Biochemist: What are the two sequences?

Structural biologist: The target is 2-iminobutanoate/2-iminopropanoate deaminase: MHSKKIVSTEKAPKALGPYSVAIQAGCFIYTSGQLGLDPSTNTLAEGGVEAETRQALKNLQAVLEAGSSSLDLVVKTTVFLRDINDFAKMNAVYAEFFPTNCPARSAVQVAALPKNGAVEIEVVALINKD

The starting binder is a nanobody: QVQLQESGGGLVQAGGSLRLSCAASGSISSRADMTWYRQAPGKQREWVATMFHSGRTSYASSVEGRFTLSRDNAKNTVYLQMNSLKPEDTAVYYCNLFQGGSDYWGQGTQVTVSS

Numbering runs sequentially along each chain, without an antibody scheme. All structures and binding outcomes here come from prediction, not measurement.

Biochemist: Where does the nanobody sit?

Structural biologist: On a largely polar, helical surface that includes the target's Arg54, Lys58, Gln61, Asp72, Glu96 and Phe97, bordered by loops carrying Lys11, Asp38, Glu46 and Pro99. All three CDRs take part, and so does the framework: the binder's Tyr37 hydrogen-bonds to Arg54 and Glu96, and its Trp47 rests against Glu96.

Biochemist: The first candidate is F52Y/S58T. What do those residues touch?

Structural biologist: Both are in CDR2. Phe52 lies against the target's Phe97, while Ser58 hydrogen-bonds to the backbone of the target's Glu96 and contacts Pro99. The pair scores far below the starting design, our baseline, and yields no reliable pose. An added hydroxyl or methyl might crowd the interface, but this candidate cannot separate the two.

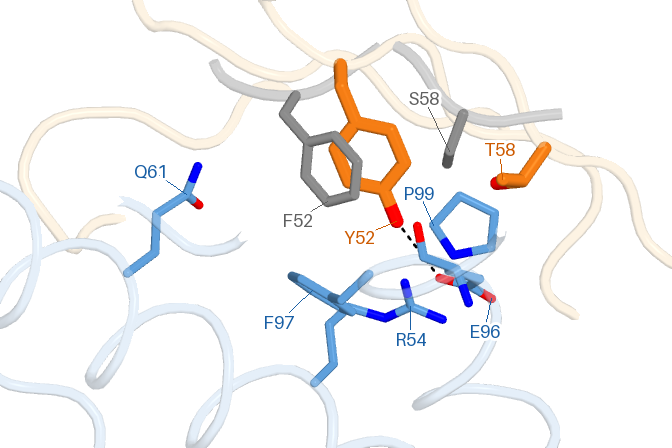
F52Y/S58T near the target's Glu96, Phe97 and Pro99, with old side chains gray, new ones orange and target residues blue. Only one of the repeated predictions is pictured each time, with dashes for its possible hydrogen bonds; the text goes by what most predictions agree on, which may be fewer bonds.

Biochemist: What about H53N?

Structural biologist: His53, in CDR2, only grazes the target's Lys58 and Gln61. The calculation strongly disfavors asparagine and cannot place the binder with confidence. Such light contacts don't explain so large a loss.

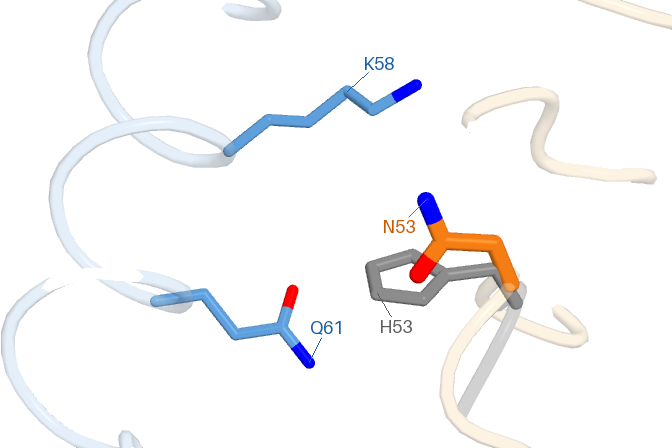
H53N with the target's Lys58 and Gln61.

Biochemist: And G100M, in CDR3?

Structural biologist: Gly100 just brushes the target's Asp38. Methionine comes out far behind in the prediction, with no dependable pose. A hydrophobic side chain may be a poor neighbor for that carboxylate.

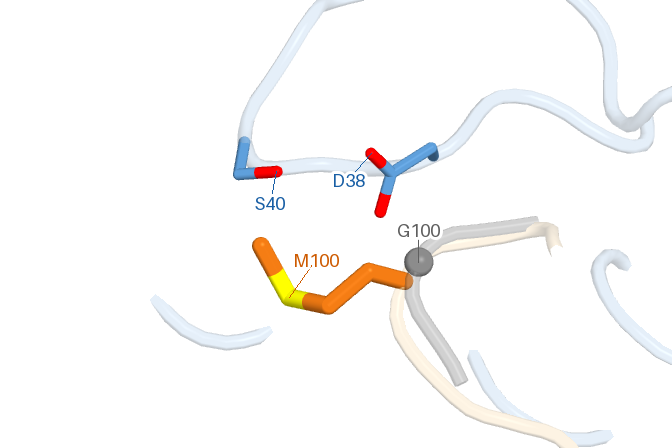
G100M laid onto the baseline pose, beside the target's Asp38 and Ser40.

Biochemist: What happens with R31M?

Structural biologist: Arg31, in CDR1, leans on the target's Lys11 and hydrogen-bonds to that residue's backbone, while its own backbone bonds to the target's Lys58. The predicted effect is positive, so R31M enters the baseline. Met31 gives up the bond to Lys11 but keeps the packing and the bond to Lys58. Plausibly, it helps to remove a positive charge near two lysines while retaining a long, flexible side chain.

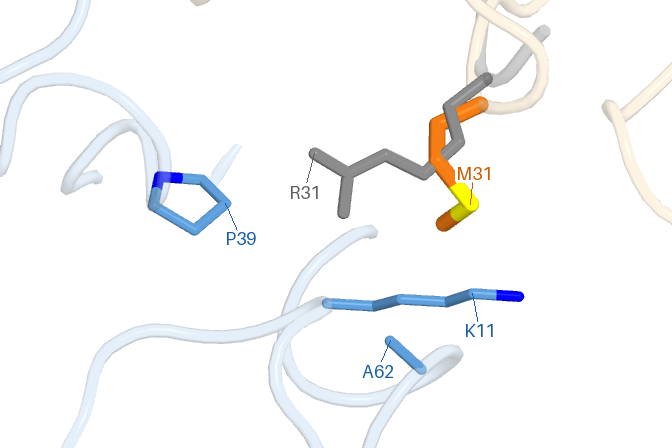
R31M with the target's Lys11, Pro39 and Ala62.

Biochemist: How does G100Y fare?

Structural biologist: The binder's Gly100 still has only its faint contact with Asp38. Tyrosine scores far below the baseline, even though it packs against the target's Asp38 and Ser40. The added contact doesn't account for that result; perhaps accommodating the ring strains CDR3.

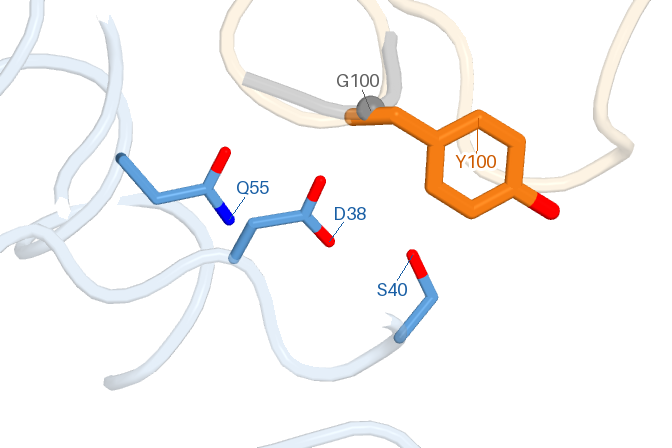
G100Y with the target's Asp38, Ser40 and Gln55.

Biochemist: And H53K?

Structural biologist: In the present baseline, His53 rests against the target's Gln61. The predicted effect is strongly negative, and the pose becomes uncertain. Lysine would bring a positive charge near the target's Lys58, but neutral asparagine also loses, so the histidine ring's shape may be what matters.

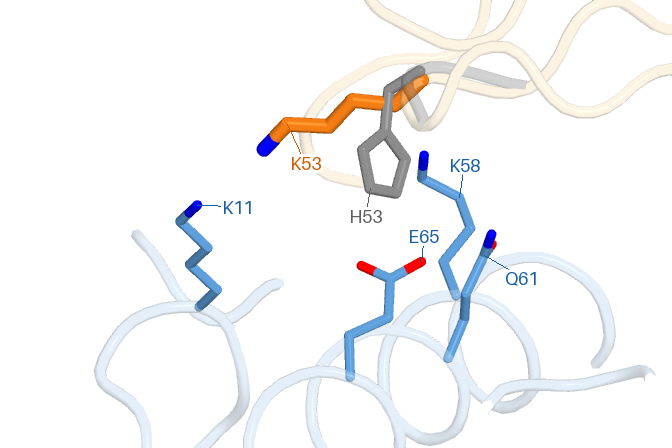
H53K laid onto the baseline pose, among the target's Lys11, Lys58, Gln61 and Glu65.

Biochemist: R56K keeps the charge. What does that arginine do?

Structural biologist: From CDR2, Arg56 packs against the target's Leu71 and Asp72, forms a salt bridge with Asp72, and hydrogen-bonds to the backbone of Phe97. Lysine is heavily disfavored by the calculation, which settles on no clear pose. Arginine's flat guanidinium group can donate hydrogen bonds in several directions, and lysine's single amino group probably cannot reach both partners.

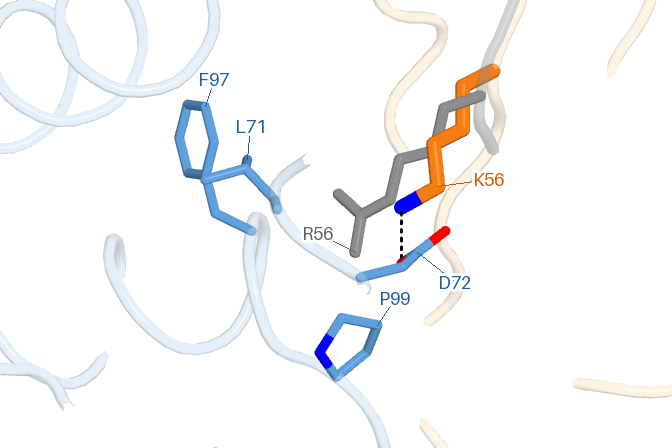
R56K with the target's Leu71, Asp72, Phe97 and Pro99.

Biochemist: What about D33R?

Structural biologist: Asp33, in CDR1, sits against the target's Lys58 and makes a salt bridge with it. This candidate comes out far behind, and the binder adopts a different pose. There Arg33 pairs with the target's Asp72 and bonds to the Phe97 backbone, the partners of the binder's Arg56 in the baseline. Losing the attraction to Lys58, and facing it with a like charge, probably undermines the original arrangement.

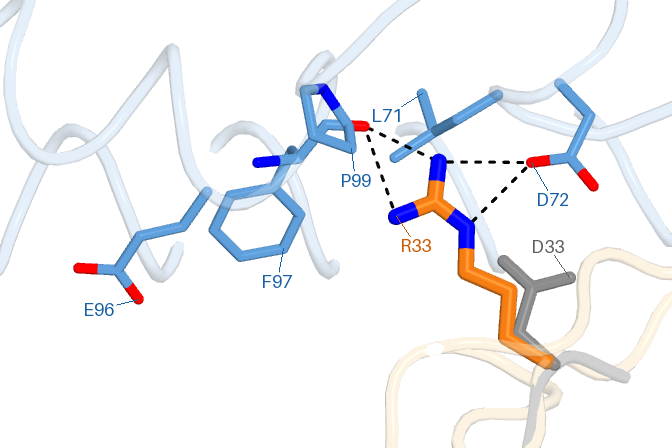
D33R, with the baseline binder laid onto the candidate's pose, near the target's Leu71, Asp72, Glu96, Phe97 and Pro99.

Biochemist: Next is S54Y.

Structural biologist: The binder's Ser54, in CDR2, hydrogen-bonds to the target's Gln61. Tyrosine scores far below the baseline and leaves the placement unresolved. It retains a hydroxyl, but at the end of a bulky ring, probably too far out to make the same bond.

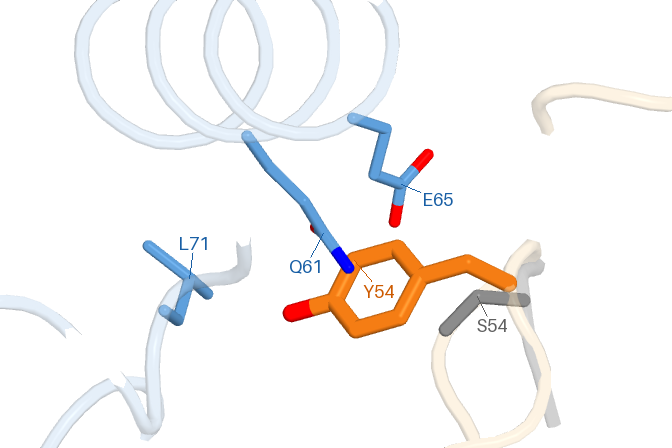
S54Y laid onto the baseline pose, beside the target's Gln61, Glu65 and Leu71.

Biochemist: And S58A/F98I?

Structural biologist: The binder's Ser58 bonds to the Glu96 backbone and touches Pro99, while its Phe98, in CDR3, lies across the target's Arg54, Gln55 and Lys58. The predicted effect is sharply negative, with no trustworthy pose. Alanine lacks the hydroxyl, and isoleucine lacks a flat face for those long side chains to rest on. Either loss could be responsible, or both.

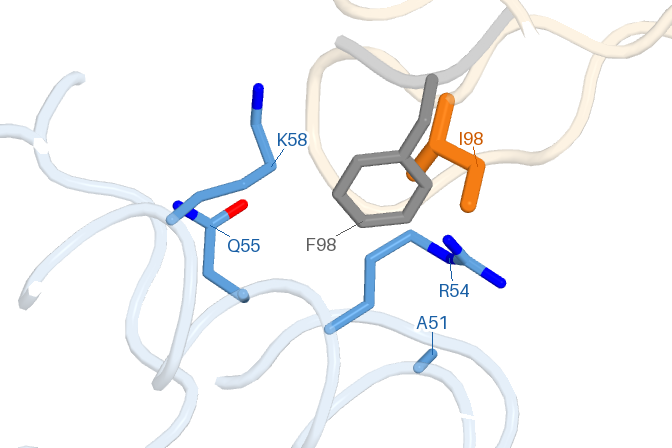
The F98I part of this candidate, laid onto the baseline pose beside the target's Ala51, Arg54, Gln55 and Lys58.

Biochemist: What does M31E/D33Y do?

Structural biologist: In CDR1, Met31 packs against the target's Lys11 and bonds through its backbone to Lys58, and Asp33 forms the salt bridge with Lys58. The calculation strongly disfavors the pair and finds no convincing pose. Losing that bridge is a plausible cause, as with D33R, but the glutamate's share is unknown.

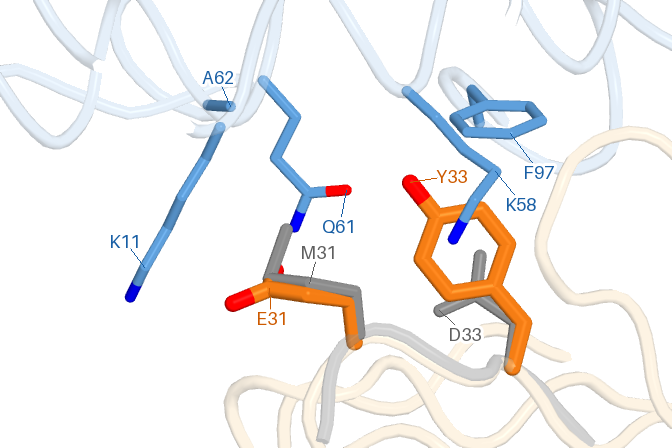
M31E/D33Y laid onto the baseline pose, near the target's Lys11, Lys58, Gln61, Ala62 and Phe97.

Biochemist: What about S58T on its own?

Structural biologist: The binder's Ser58 still has its bond to the Glu96 backbone and its contact with Pro99. Threonine comes out ahead in the prediction and joins R31M in the baseline. It preserves both interactions, and the binder's Tyr37 now packs against Glu96 as well as bonding to it. The extra methyl may make the fit snugger. This also casts suspicion on F52Y in the first candidate, although that one lacks R31M.

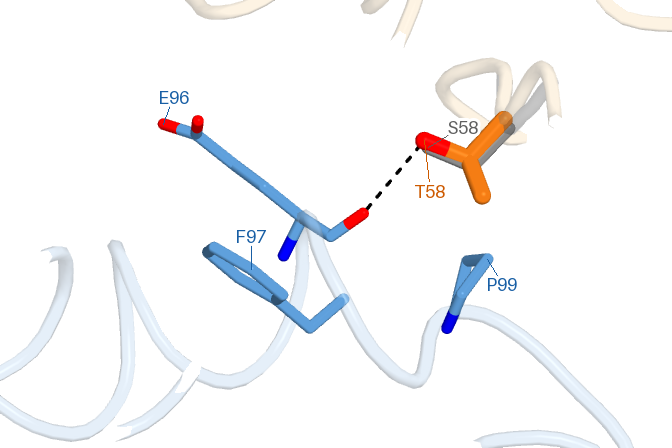
S58T with the target's Glu96, Phe97 and Pro99.

Biochemist: And T58I?

Structural biologist: That replaces the threonine we just saw against the target's Glu96 and Pro99. It scores far below the baseline, without a credible pose. Isoleucine is branched like threonine, but it is larger and cannot donate a side-chain hydrogen bond. Taking serine, threonine, alanine and isoleucine together, the position seems to need a small residue with a hydroxyl.

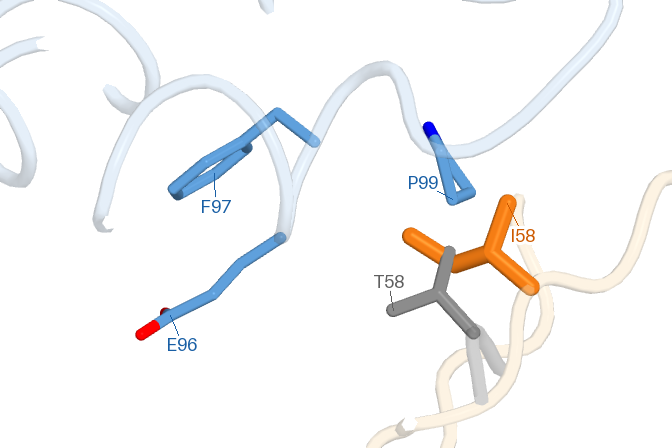
T58I with the target's Glu96, Phe97 and Pro99.

Biochemist: How about G100Q/S102R?

Structural biologist: Both CDR3 residues make only glancing contact, Gly100 with the target's Asp38 and Ser102 with its Glu46. The calculation favors the pair, and both mutations are carried forward. Arg102 packs against Glu46 and forms a salt bridge with it, next to the backbone bond that the binder's Gly101 makes to the same residue. Gln100 merely skims Asp38 and Ser40. The bridge is an appealing explanation, but neither mutation appears alone. Glutamine may suit this polar spot better than methionine or tyrosine, or the arginine may offset its cost.

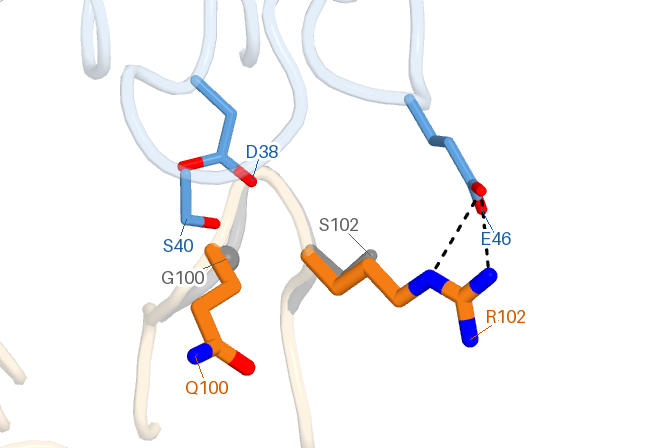
G100Q/S102R with the target's Asp38, Ser40 and Glu46.

Biochemist: And S54E?

Structural biologist: The binder's Ser54 holds its hydrogen bond to the target's Gln61. The predicted effect is large and negative. The binder shifts to another pose, in which Glu54 only grazes the target's Lys89. As with tyrosine, a longer side chain probably cannot reproduce serine's short-range bond.

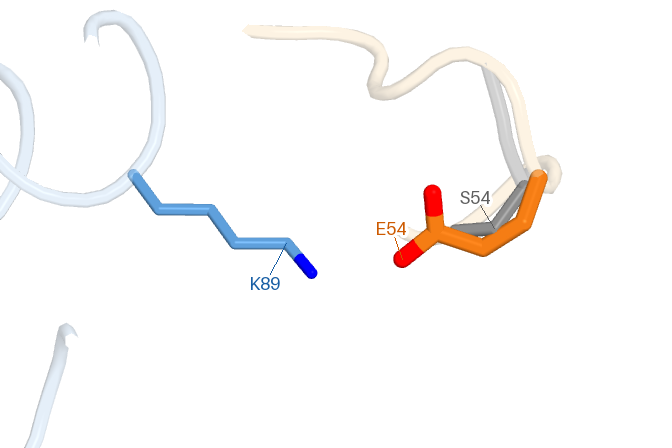
S54E, with the baseline binder laid onto the candidate's pose, near the target's Lys89.

Biochemist: Which design is best overall?

Structural biologist: The one carrying R31M/S58T/G100Q/S102R, which scores far above the start and has a confidently predicted interface: QVQLQESGGGLVQAGGSLRLSCAASGSISSMADMTWYRQAPGKQREWVATMFHSGRTTYASSVEGRFTLSRDNAKNTVYLQMNSLKPEDTAVYYCNLFQQGRDYWGQGTQVTVSS

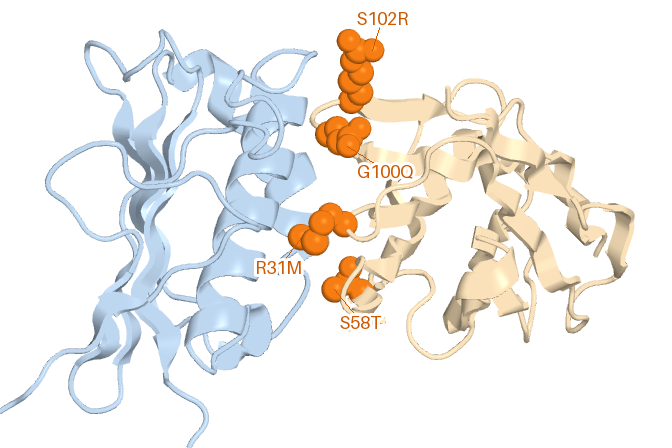
The whole final complex, with the target pale blue, the binder pale orange and the side chains that differ from the start as orange spheres.

Biochemist: So what does this target want from a binder?

Structural biologist: The predictions favor matched charges: the binder's Asp33 against the target's Lys58, Arg56 against Asp72 and the Phe97 backbone, and probably Arg102 against Glu46. They favor small hydroxyl-bearing residues for close hydrogen bonds, with Ser54 at the target's Gln61 and Thr58 at its Glu96 backbone. Beside the target's Lys11, neutral Met31 is preferred to arginine.

The best design also keeps its aromatic contacts: Phe52 on the target's Phe97, Phe98 across Arg54, Gln55 and Lys58, and the framework's Tyr37 and Trp47 at Glu96, though none is varied alone. His53 is worth retaining despite its modest contacts.

On the binder, the predictions argue against reversing the charge at 33, substituting lysine at 56, enlarging 54, removing the hydroxyl at 58, or placing methionine or tyrosine at 100.